User: Which surface of the target, an N-acetyltransferase domain-containing protein, does this antibody Fv cover?

Target: MSTIKDNELLRQFETTTDNGLLTIEYAVQERKIFLTKLCAVENEAQENVDDFIKNVLEIAQEKKYKVVPTNTKIVSFFRKNKSYKDLLPPGIKI

Starting design: VH: EVQLVESGGGVVQPGGSLRLSCVASGFTFSNPNMNWVRQAPGKGLEWVAFVSRSNSQKYYAESVRGRFTISRDDSKNTVFLQMDSLRPEDTAIYYCAKGADFTGLSPGANVFEHWGQGTLVTVSS VL: QSALTQPASVSGSPGQSITISCTGTSSDVGGLKKVSWYRQHPGEAPKAIIFDVSKRPSGISNRFSGSKFGNTASLTISGLQAEDEADYYCAAHTRDYTLLFGGGTKVTVL

Predicted structure:
């Protein structure tokens, strides 16, 4: 998995694995980052998807954003990885 | 009521310089990416330059790379295009174009949501 | 030539439907997943009519629709009206973080 790139032209985070391109589209409003659409090829390994989500959440944390996940795969990641729940805005229950 | 007002166009000799300005109102200027797009007389649209909302990413069409510099000053709600080493083929109407933001279209949309009226640049001997 | 190919002109009669194609070449145009369309009446600035392949900005008639198949995006104008006579441009990004416009299509209402 390559270094995570923040493509501000397309408003998405990008990485490349042996299987192809992974992307997470985002929108920023105030101090929140909405993670809206995750795209992966069908044969992409779940381990790679999870690592990508983790790295994107760490970028958001470094930038001091609260994270609003609207994509079901990212919501599932939060459910499985409770240590990241502090990134959620107050009042968001998963 | 988004408004984008370009200025700074004029007539200049080949090899000369001009600085275009685009003053924005009617939206939070720091939210969208900003662009310049040009149109030579009787020709199609050509994207020229992009600056991200963070001001950390700037991109240029190959035809202007190394000669043109885009910048933004969020305190003045203004985007600039510094044009150096001008050539006759740079003759065009130059439009300022606002990218989408969260309050306009769908978040993350890649579209020139609003355009100014344009300012004419003529490069001739 | 442009990496986004459009027909130079398309014509139709009032009330009919027309379609304008926009064909990209391979991966250099990102598979056209973020295509937008612009209408320009003579002497005016362009106006966005379609974004993200098929979505309409507020205030754009539902007579305008967009679609994509493979490396070709299409703009369809149904119920053609005299005011639809204009130049139409598609736009998409390249993998080099630049944007391209198609060459433009002149629509004539007969």
């Amino acid at each position: 998995m390559s270094t995570i790139k923040d493509n501000e032209l397309l408003r998405q985070f990008e990485t490349t694995t042996d299987n192809g391109l992974l992307t997470i589209e985002y929108a920023v409003q105030e101090r929140k980052i909405f993670l809206t659409k995750l795209c992966a090829v069908e044969n992409e390994a779940q381990e790679n998807v999870d690592d990508f989500i983790k790295n994107v959440l760490e970028i958001a944390q470094e930038k001091k954003y609260k994270v609003v996940p609207t994509n079901t795969k990212i919501v599932s990641f939060f459910r499985k990885n409770k240590s990241y729940k502090d990134l959620l805005p107050p009042g968001i229950k998963i | 009521e988004v408004q984008l007002v370009e200025s700074g166009g004029g007539v200049v000799q080949p090899g000369g310089s001009l600085r275009l300005s685009c003053v924005a109102s009617g939206f939070t200027f720091s939210n969208p990416n900003m662009n310049w797009v040009r149109q030579a007389p009787g020709k199609g649209l050509e994207w020229v330059a992009f600056v991200s909302r963070s001001n950390s990413q700037k991109y240029y069409a190959e035809s202007v790379r190394g000669r043109f510099t885009i910048s933004r000053d969020d305190s003045k709600n203004t985007v600039f295009l510094q044009m150096d080493s001008l050539r006759p083929e740079d003759t065009a109407i130059y439009y300022c174009a606002k990218g989408a933001d969260f309050t306009g279209l769908s978040p993350g949309a890649n579209v020139f949501e609003h355009w100014g009226q344009g300012t004419l640049v003529t490069v001739s001997s | 030539q442009s990496a986004l190919t459009q027909p130079a002109s398309v014509s139709g009669s009032p009330g009919q439907s027309i379609t304008i194609s926009c064909t990209g070449t391979s991966s250099d145009v990102g598979g056209l997943k973020k295509v937008s369309w612009y209408r320009q009446h003579p002497g005016e600035a362009p106006k966005a009519i379609i974004f993200d392949v098929s979505k309409r900005p507020s205030g754009i008639s539902n007579r305008f629709s967009g679609s994509k198949f493979g490396n070709t995006a299409s703009l369809t104008i149904s119920g053609l009206q005299a005011e639809d006579e204009a130049d139409y441009y598609c736009a998409a990004h390249t993998r080099d973080y630049t944007l391209l416009f198609g060459g433009g299509t002149k629509v004539t209402v007969l």

Expert: Mainly the target's stretch from Lys5 to Arg11, including a loop with Glu8, Leu9 and Leu10, along with Glu25 and Gln29 on a strand. Numbering runs sequentially along each chain, not by an antibody scheme. All structures and outcomes here are predictions, untested by experiment.

User: Heavy Ser54, in CDR-H2, hydrogen-bonds to target Glu8. What does S54Y do?

Expert: The mutant scores below the starting design and cannot be placed reliably on the target. Tyrosine keeps a hydroxyl but holds it much farther out, probably too far for the same bond.

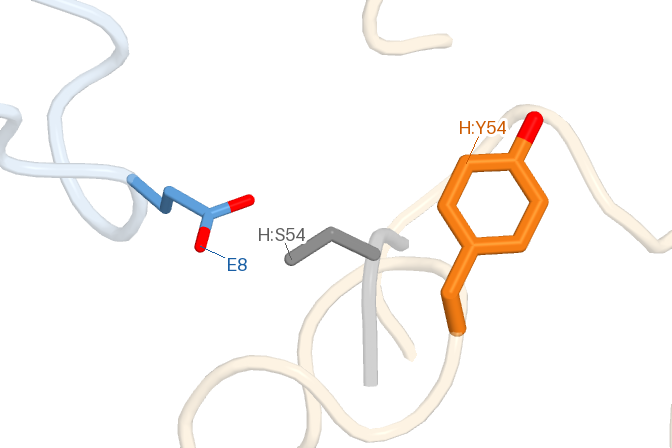
Heavy S54Y laid onto the earlier pose near target Glu8, with the old side chain gray, the new one orange and the target's residues blue. Dashes in these pictures mark polar contacts in a single prediction; the description keeps to bonds found in a majority of the models.

User: What about heavy F50V+G108L? Phe50 in CDR-H2 rests against target Leu9, and Gly108 in CDR-H3 grazes target Arg11, Tyr26 and Ala27.

Expert: It also scores below the start, with an uncertain binding position. Valine may leave a gap beside Leu9, or leucine may crowd CDR-H3; the pair cannot separate these possibilities.

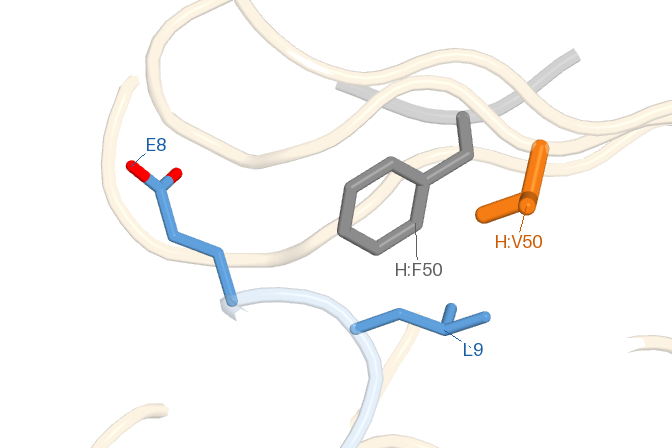
Heavy F50V with target Glu8 and Leu9.

User: Heavy Ser52 lies against target Glu8 and hydrogen-bonds to it, while light Thr98 in CDR-L3 just brushes target Leu9. How does heavy S52R + light T98Q fare?

Expert: This pair scores below the start, and no dependable complex emerges. Arginine complements glutamate in charge but may be too long for such close quarters. The glutamine could also contribute.

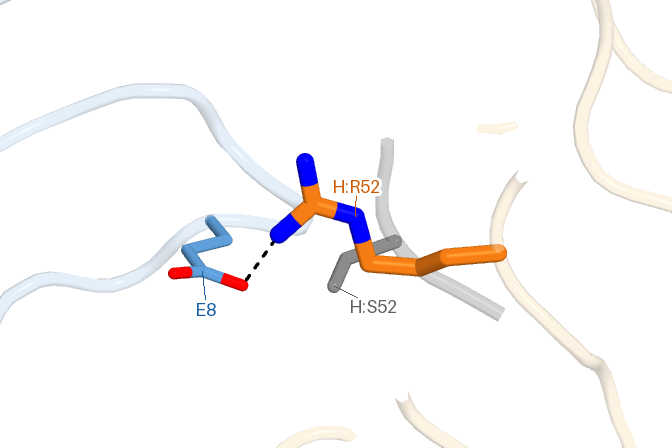
Heavy S52R beside target Glu8.

User: And heavy S52L alone, replacing that same partner of Glu8?

Expert: It scores below the start, again without a trustworthy placement. Leucine adds bulk and cannot hydrogen-bond to the carboxylate, so this spot likely suits a small polar residue.

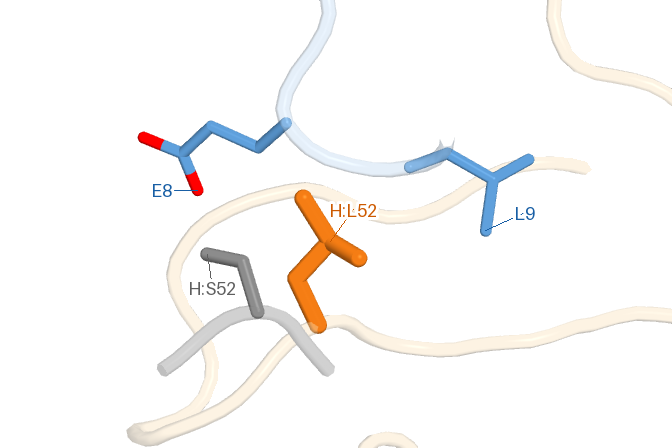
Heavy S52L with target Glu8 and Leu9.

User: Heavy Gly99 in CDR-H3 has no lasting contact with the target. What happens with G99Q?

Expert: The mutant scores above the start and becomes the best design so far. Gln99 reaches target Arg11, plausibly filling empty space with a side chain suited to polar surroundings.

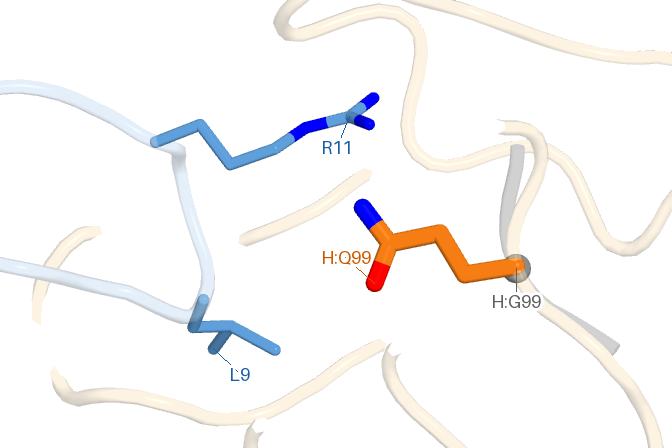
Heavy G99Q with target Leu9 and Arg11.

User: On that background, what about heavy N31D+S54Y? Asn31 in CDR-H1 makes no regular contact, and Ser54 bonds to target Glu8.

Expert: It scores above the G99Q design, and both mutations are kept. Asp31 meets target Gln29 and hydrogen-bonds to the backbone of target Glu30, while Tyr54 bonds to target Arg31. Heavy Asp101 also gains a salt bridge with target Arg11, and heavy Phe50 touches Glu8.

The binder seems to gain a foothold on a second loop. Since S54Y alone lowered the score, its effect apparently depends on Asp31, Gln99 or both.

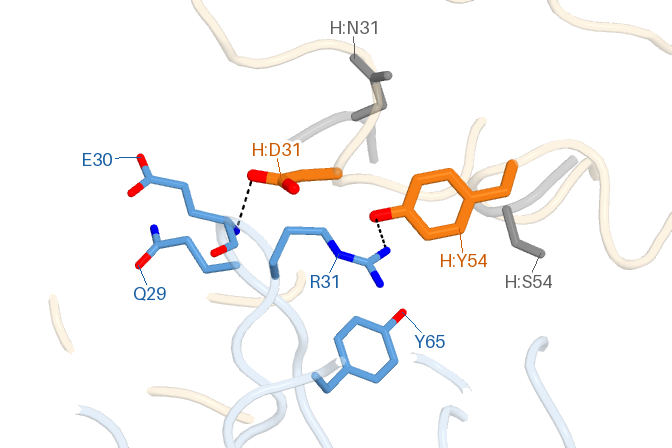
Heavy N31D+S54Y near target Gln29, Glu30, Arg31 and Tyr65, with the old binder laid onto the new pose.

User: Light His93 in CDR-L3 sits against target Leu9 and Leu10. How does H93F do?

Expert: It scores above the best design so far and takes its place. Phe93 touches the same leucines, and its nonpolar ring probably suits them better. Heavy Asn110 gains hydrogen bonds to their backbone, although heavy Gln57 loses its bond to the target's Glu8 backbone and heavy Ala100 its bond to target Arg11.

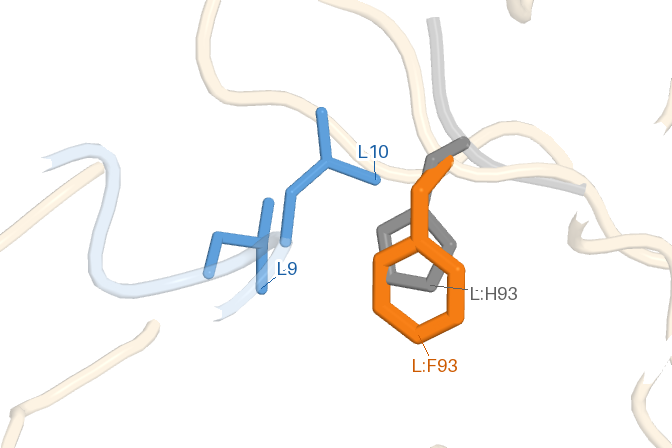
Light H93F with target Leu9 and Leu10.

User: What of light R95K+T98V? Arg95 forms a salt bridge with target Glu14 and leans on target Leu21; Thr98 skims target Leu9.

Expert: The mutant scores below the best design so far. Lys95 holds neither contact, Val98 still only skims Leu9, and heavy Asn110 loses its bond to target Leu10. Arginine's reach and broad charged tip may matter beyond charge alone, though neither mutation is isolated.

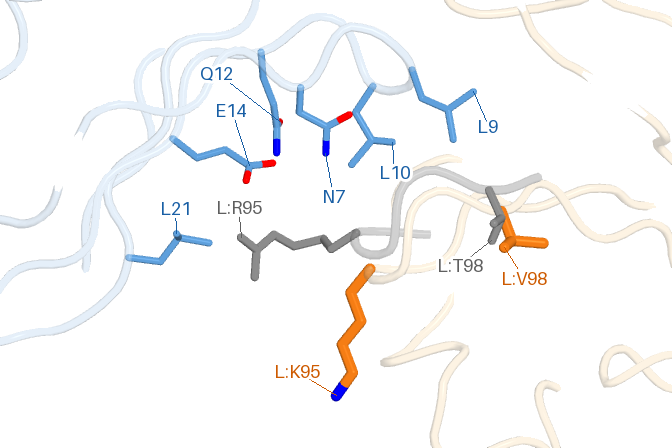
Light R95K+T98V with target Asn7, Leu9, Leu10, Gln12, Glu14 and Leu21.

User: Heavy Pro32 in CDR-H1 has no consistent target contact. What does P32S change?

Expert: It scores below the best design so far. Ser32 makes no steady contact either, and heavy Ala100 regains its bond to target Arg11, so the contacts do not explain the drop. Proline may help hold the loop's shape.

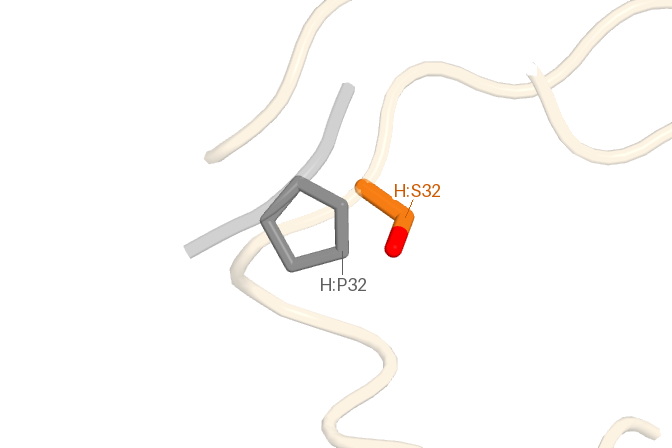
Heavy P32S, with no target residue close enough to draw.

User: How about heavy D31K+S52N? Asp31 touches target Gln29 and bonds to the backbone of target Glu30, close to its like charge. Ser52 bonds to and lies against target Glu8.

Expert: This one scores far below the best design so far, with no reliable docked arrangement. Lysine should remove the repulsion but may sacrifice the backbone bond, and asparagine may be too large beside Glu8, like the other replacements for Ser52. Either could be responsible.

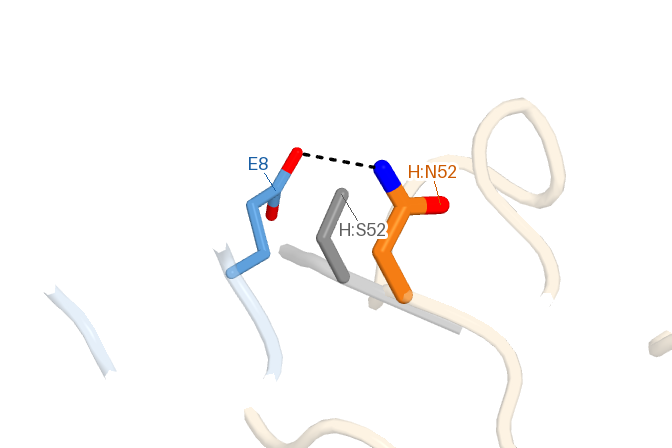
Heavy S52N beside target Glu8.

User: Heavy Phe102 in CDR-H3 covers target Ala27, Gln29 and Phe34. What about F102W?

Expert: It scores below the best design so far. Trp102 keeps Gln29 and Phe34 and bonds to the backbone of target Val28, but leaves Ala27. Despite some gains elsewhere, heavy Pro107 loses Phe34 and heavy Asn110 loses its bond to target Leu10, suggesting that the larger ring disturbs the loop's fit.

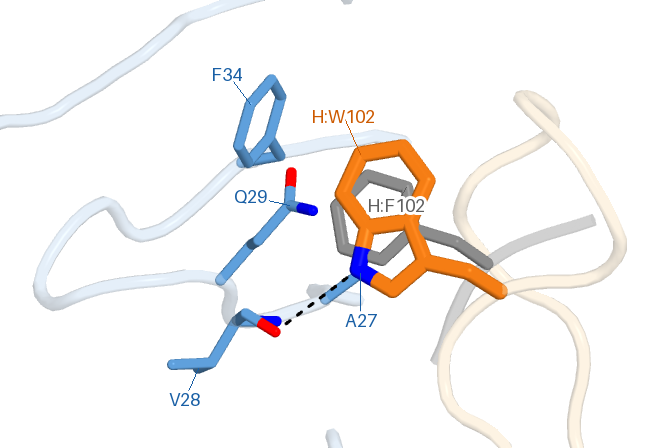
Heavy F102W with target Ala27, Val28, Gln29 and Phe34.

User: Heavy Phe50 now contacts target Glu8 and Leu9. How does F50Y compare?

Expert: The mutant scores below the best design so far. Tyr50 stays against Leu9 and bonds to its backbone, but loses Glu8, and heavy Tyr59 loses contact with Leu9. The added hydroxyl may cost more in packing than its bond returns.

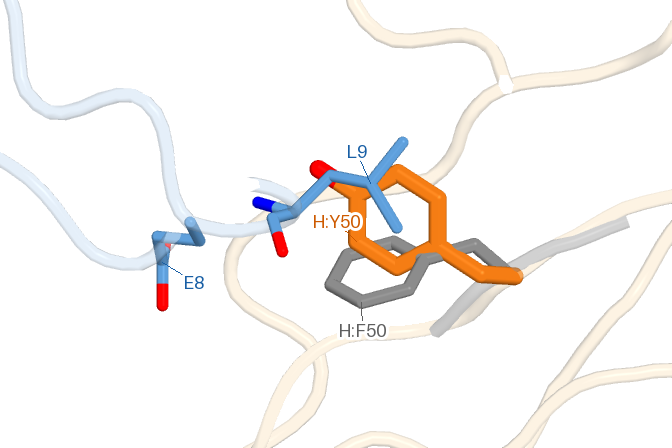
Heavy F50Y with target Glu8 and Leu9.

User: Heavy Asn110 in CDR-H3 bonds to the backbone of target Leu9 and Leu10 and rests on target Arg11. What does N110E do?

Expert: It scores far below the best design so far. The binder shifts, Glu110 only grazes Leu10, and the salt bridge between heavy Asp101 and Arg11 disappears. Asparagine's amide can donate hydrogen bonds to backbone carbonyls and a carboxylate cannot, which likely outweighs any attraction to Arg11.

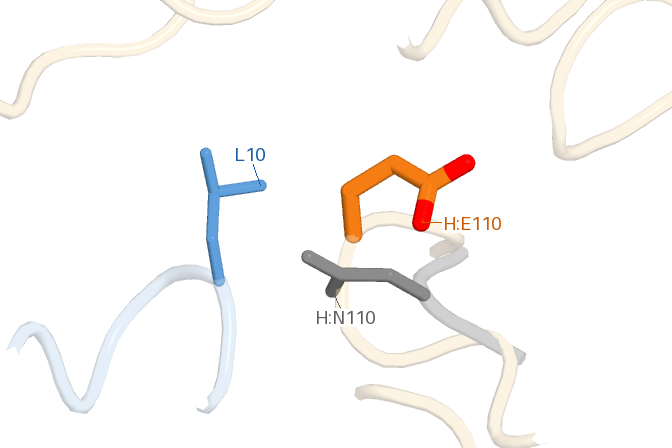
Heavy N110E near target Leu10, with the old binder laid onto the new pose.

User: And heavy F102L, at the ring that covers target Ala27, Gln29 and Phe34?

Expert: It scores below the best design so far. Leu102 touches all three, and heavy Arg53 gains bonds to target Glu30 and Tyr65, but heavy Asp101 loses target Arg11 and Ala27. With tryptophan also falling short, phenylalanine's size and flat shape seem to seat this loop best.

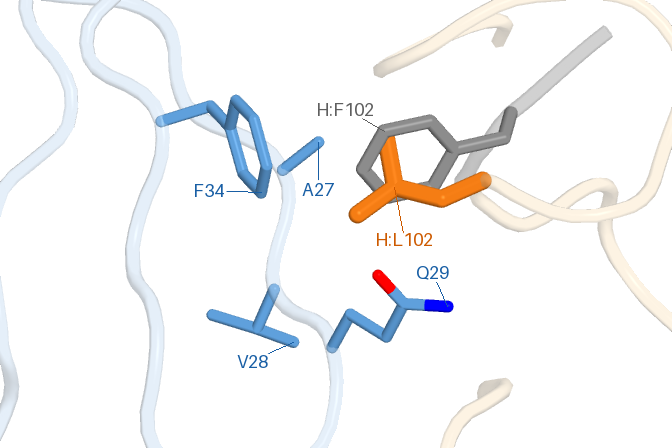
Heavy F102L with target Ala27, Val28, Gln29 and Phe34.

User: What about heavy N110D + light R95G? Asn110 holds the target's Leu9 and Leu10 backbone and touches Arg11; Arg95 engages target Glu14 and Leu21.

Expert: The pair scores far below the best design so far. Asp110 merely brushes Leu10, Gly95 keeps no contact, and heavy Pro107 leaves target Phe34. Aspartate matches asparagine in size, so the missing donor is again a plausible cause, but the lost salt bridge may share the blame.

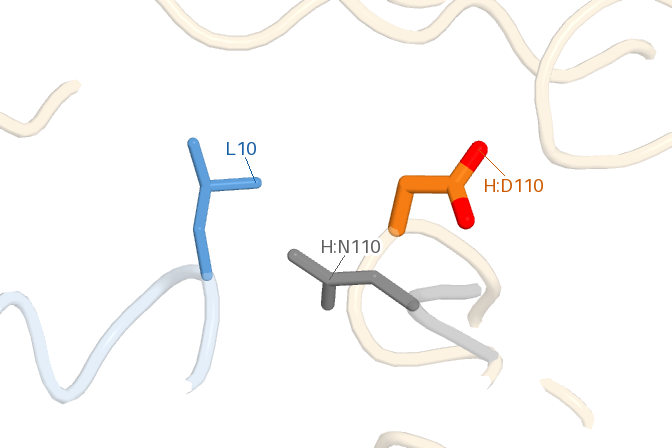
Heavy N110D near target Leu10, with the old binder laid onto the new pose.

User: Heavy Ser106 and Phe112, both in CDR-H3, make no sustained target contact. How does S106T+F112L fare?

Expert: It scores far above the best design so far, and both mutations are kept. Neither new residue holds the target. Instead, heavy Tyr54 settles against target Tyr65, and heavy Tyr59 bonds to the backbone of target Asp6 and Glu8, while heavy Gln57 lets go of Asp6. The effect is presumably indirect, perhaps through loop shape, and cannot be assigned to either mutation.

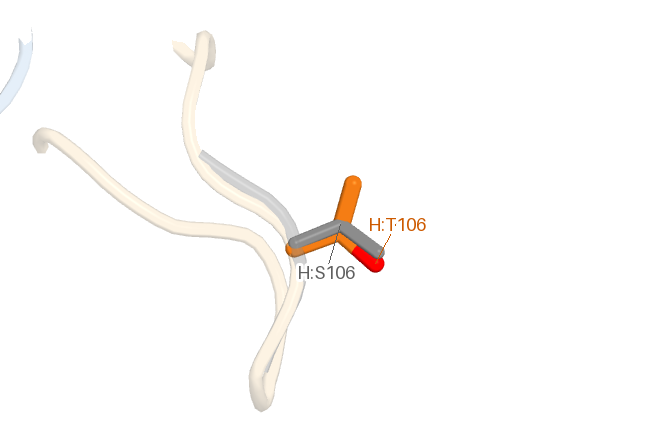
Heavy S106T, with no target residue near enough to be shown.

User: Which design is best overall?

Expert: That one, combining heavy N31D+S54Y+G99Q+S106T+F112L with light H93F. It scores far above the start, and its interface is predicted with confidence.

Final design: VH: EVQLVESGGGVVQPGGSLRLSCVASGFTFSDPNMNWVRQAPGKGLEWVAFVSRYNSQKYYAESVRGRFTISRDDSKNTVFLQMDSLRPEDTAIYYCAKQADFTGLTPGANVLEHWGQGTLVTVSS VL: QSALTQPASVSGSPGQSITISCTGTSSDVGGLKKVSWYRQHPGEAPKAIIFDVSKRPSGISNRFSGSKFGNTASLTISGLQAEDEADYYCAAFTRDYTLLFGGGTKVTVL

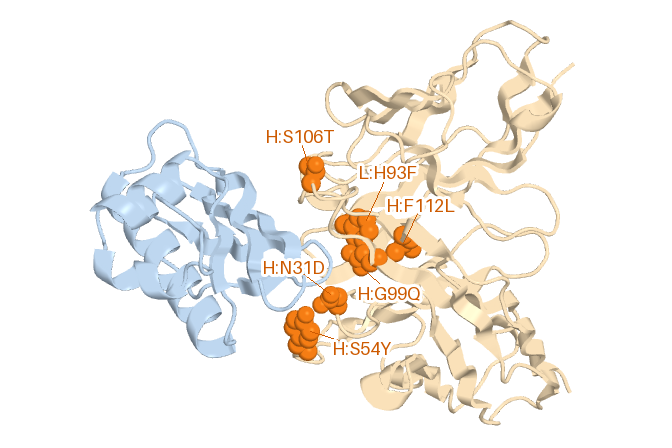
The whole final complex, with the target pale blue, the binder pale orange and side chains that differ from the start as orange spheres.

User: So what does this target want from a binder?

Expert: The predictions favor a close fit around target Glu8 to Arg11: a small serine at heavy 52 beside Glu8, phenylalanines at heavy 50 and light 93 against the leucine pair, and a neutral amide at heavy 110 for its backbone. Heavy Gln99 ends up bonding to the Leu9 backbone, and heavy Asp101 pairs with Arg11.

Around that core, they favor heavy Phe102 over target Ala27, Gln29 and Phe34, and light Arg95 at target Glu14. Heavy Asp31 and Tyr54, taken together, extend the interface to target Glu30, Arg31 and Tyr65. Positions without direct contact count too: the predictions prefer heavy Pro32 and the pairing of heavy Thr106 with Leu112.

They disfavor acids at heavy 110, larger side chains at heavy 52, tyrosine at heavy 50, and either tryptophan or leucine at heavy 102, even where the replacement adds a hydrogen bond.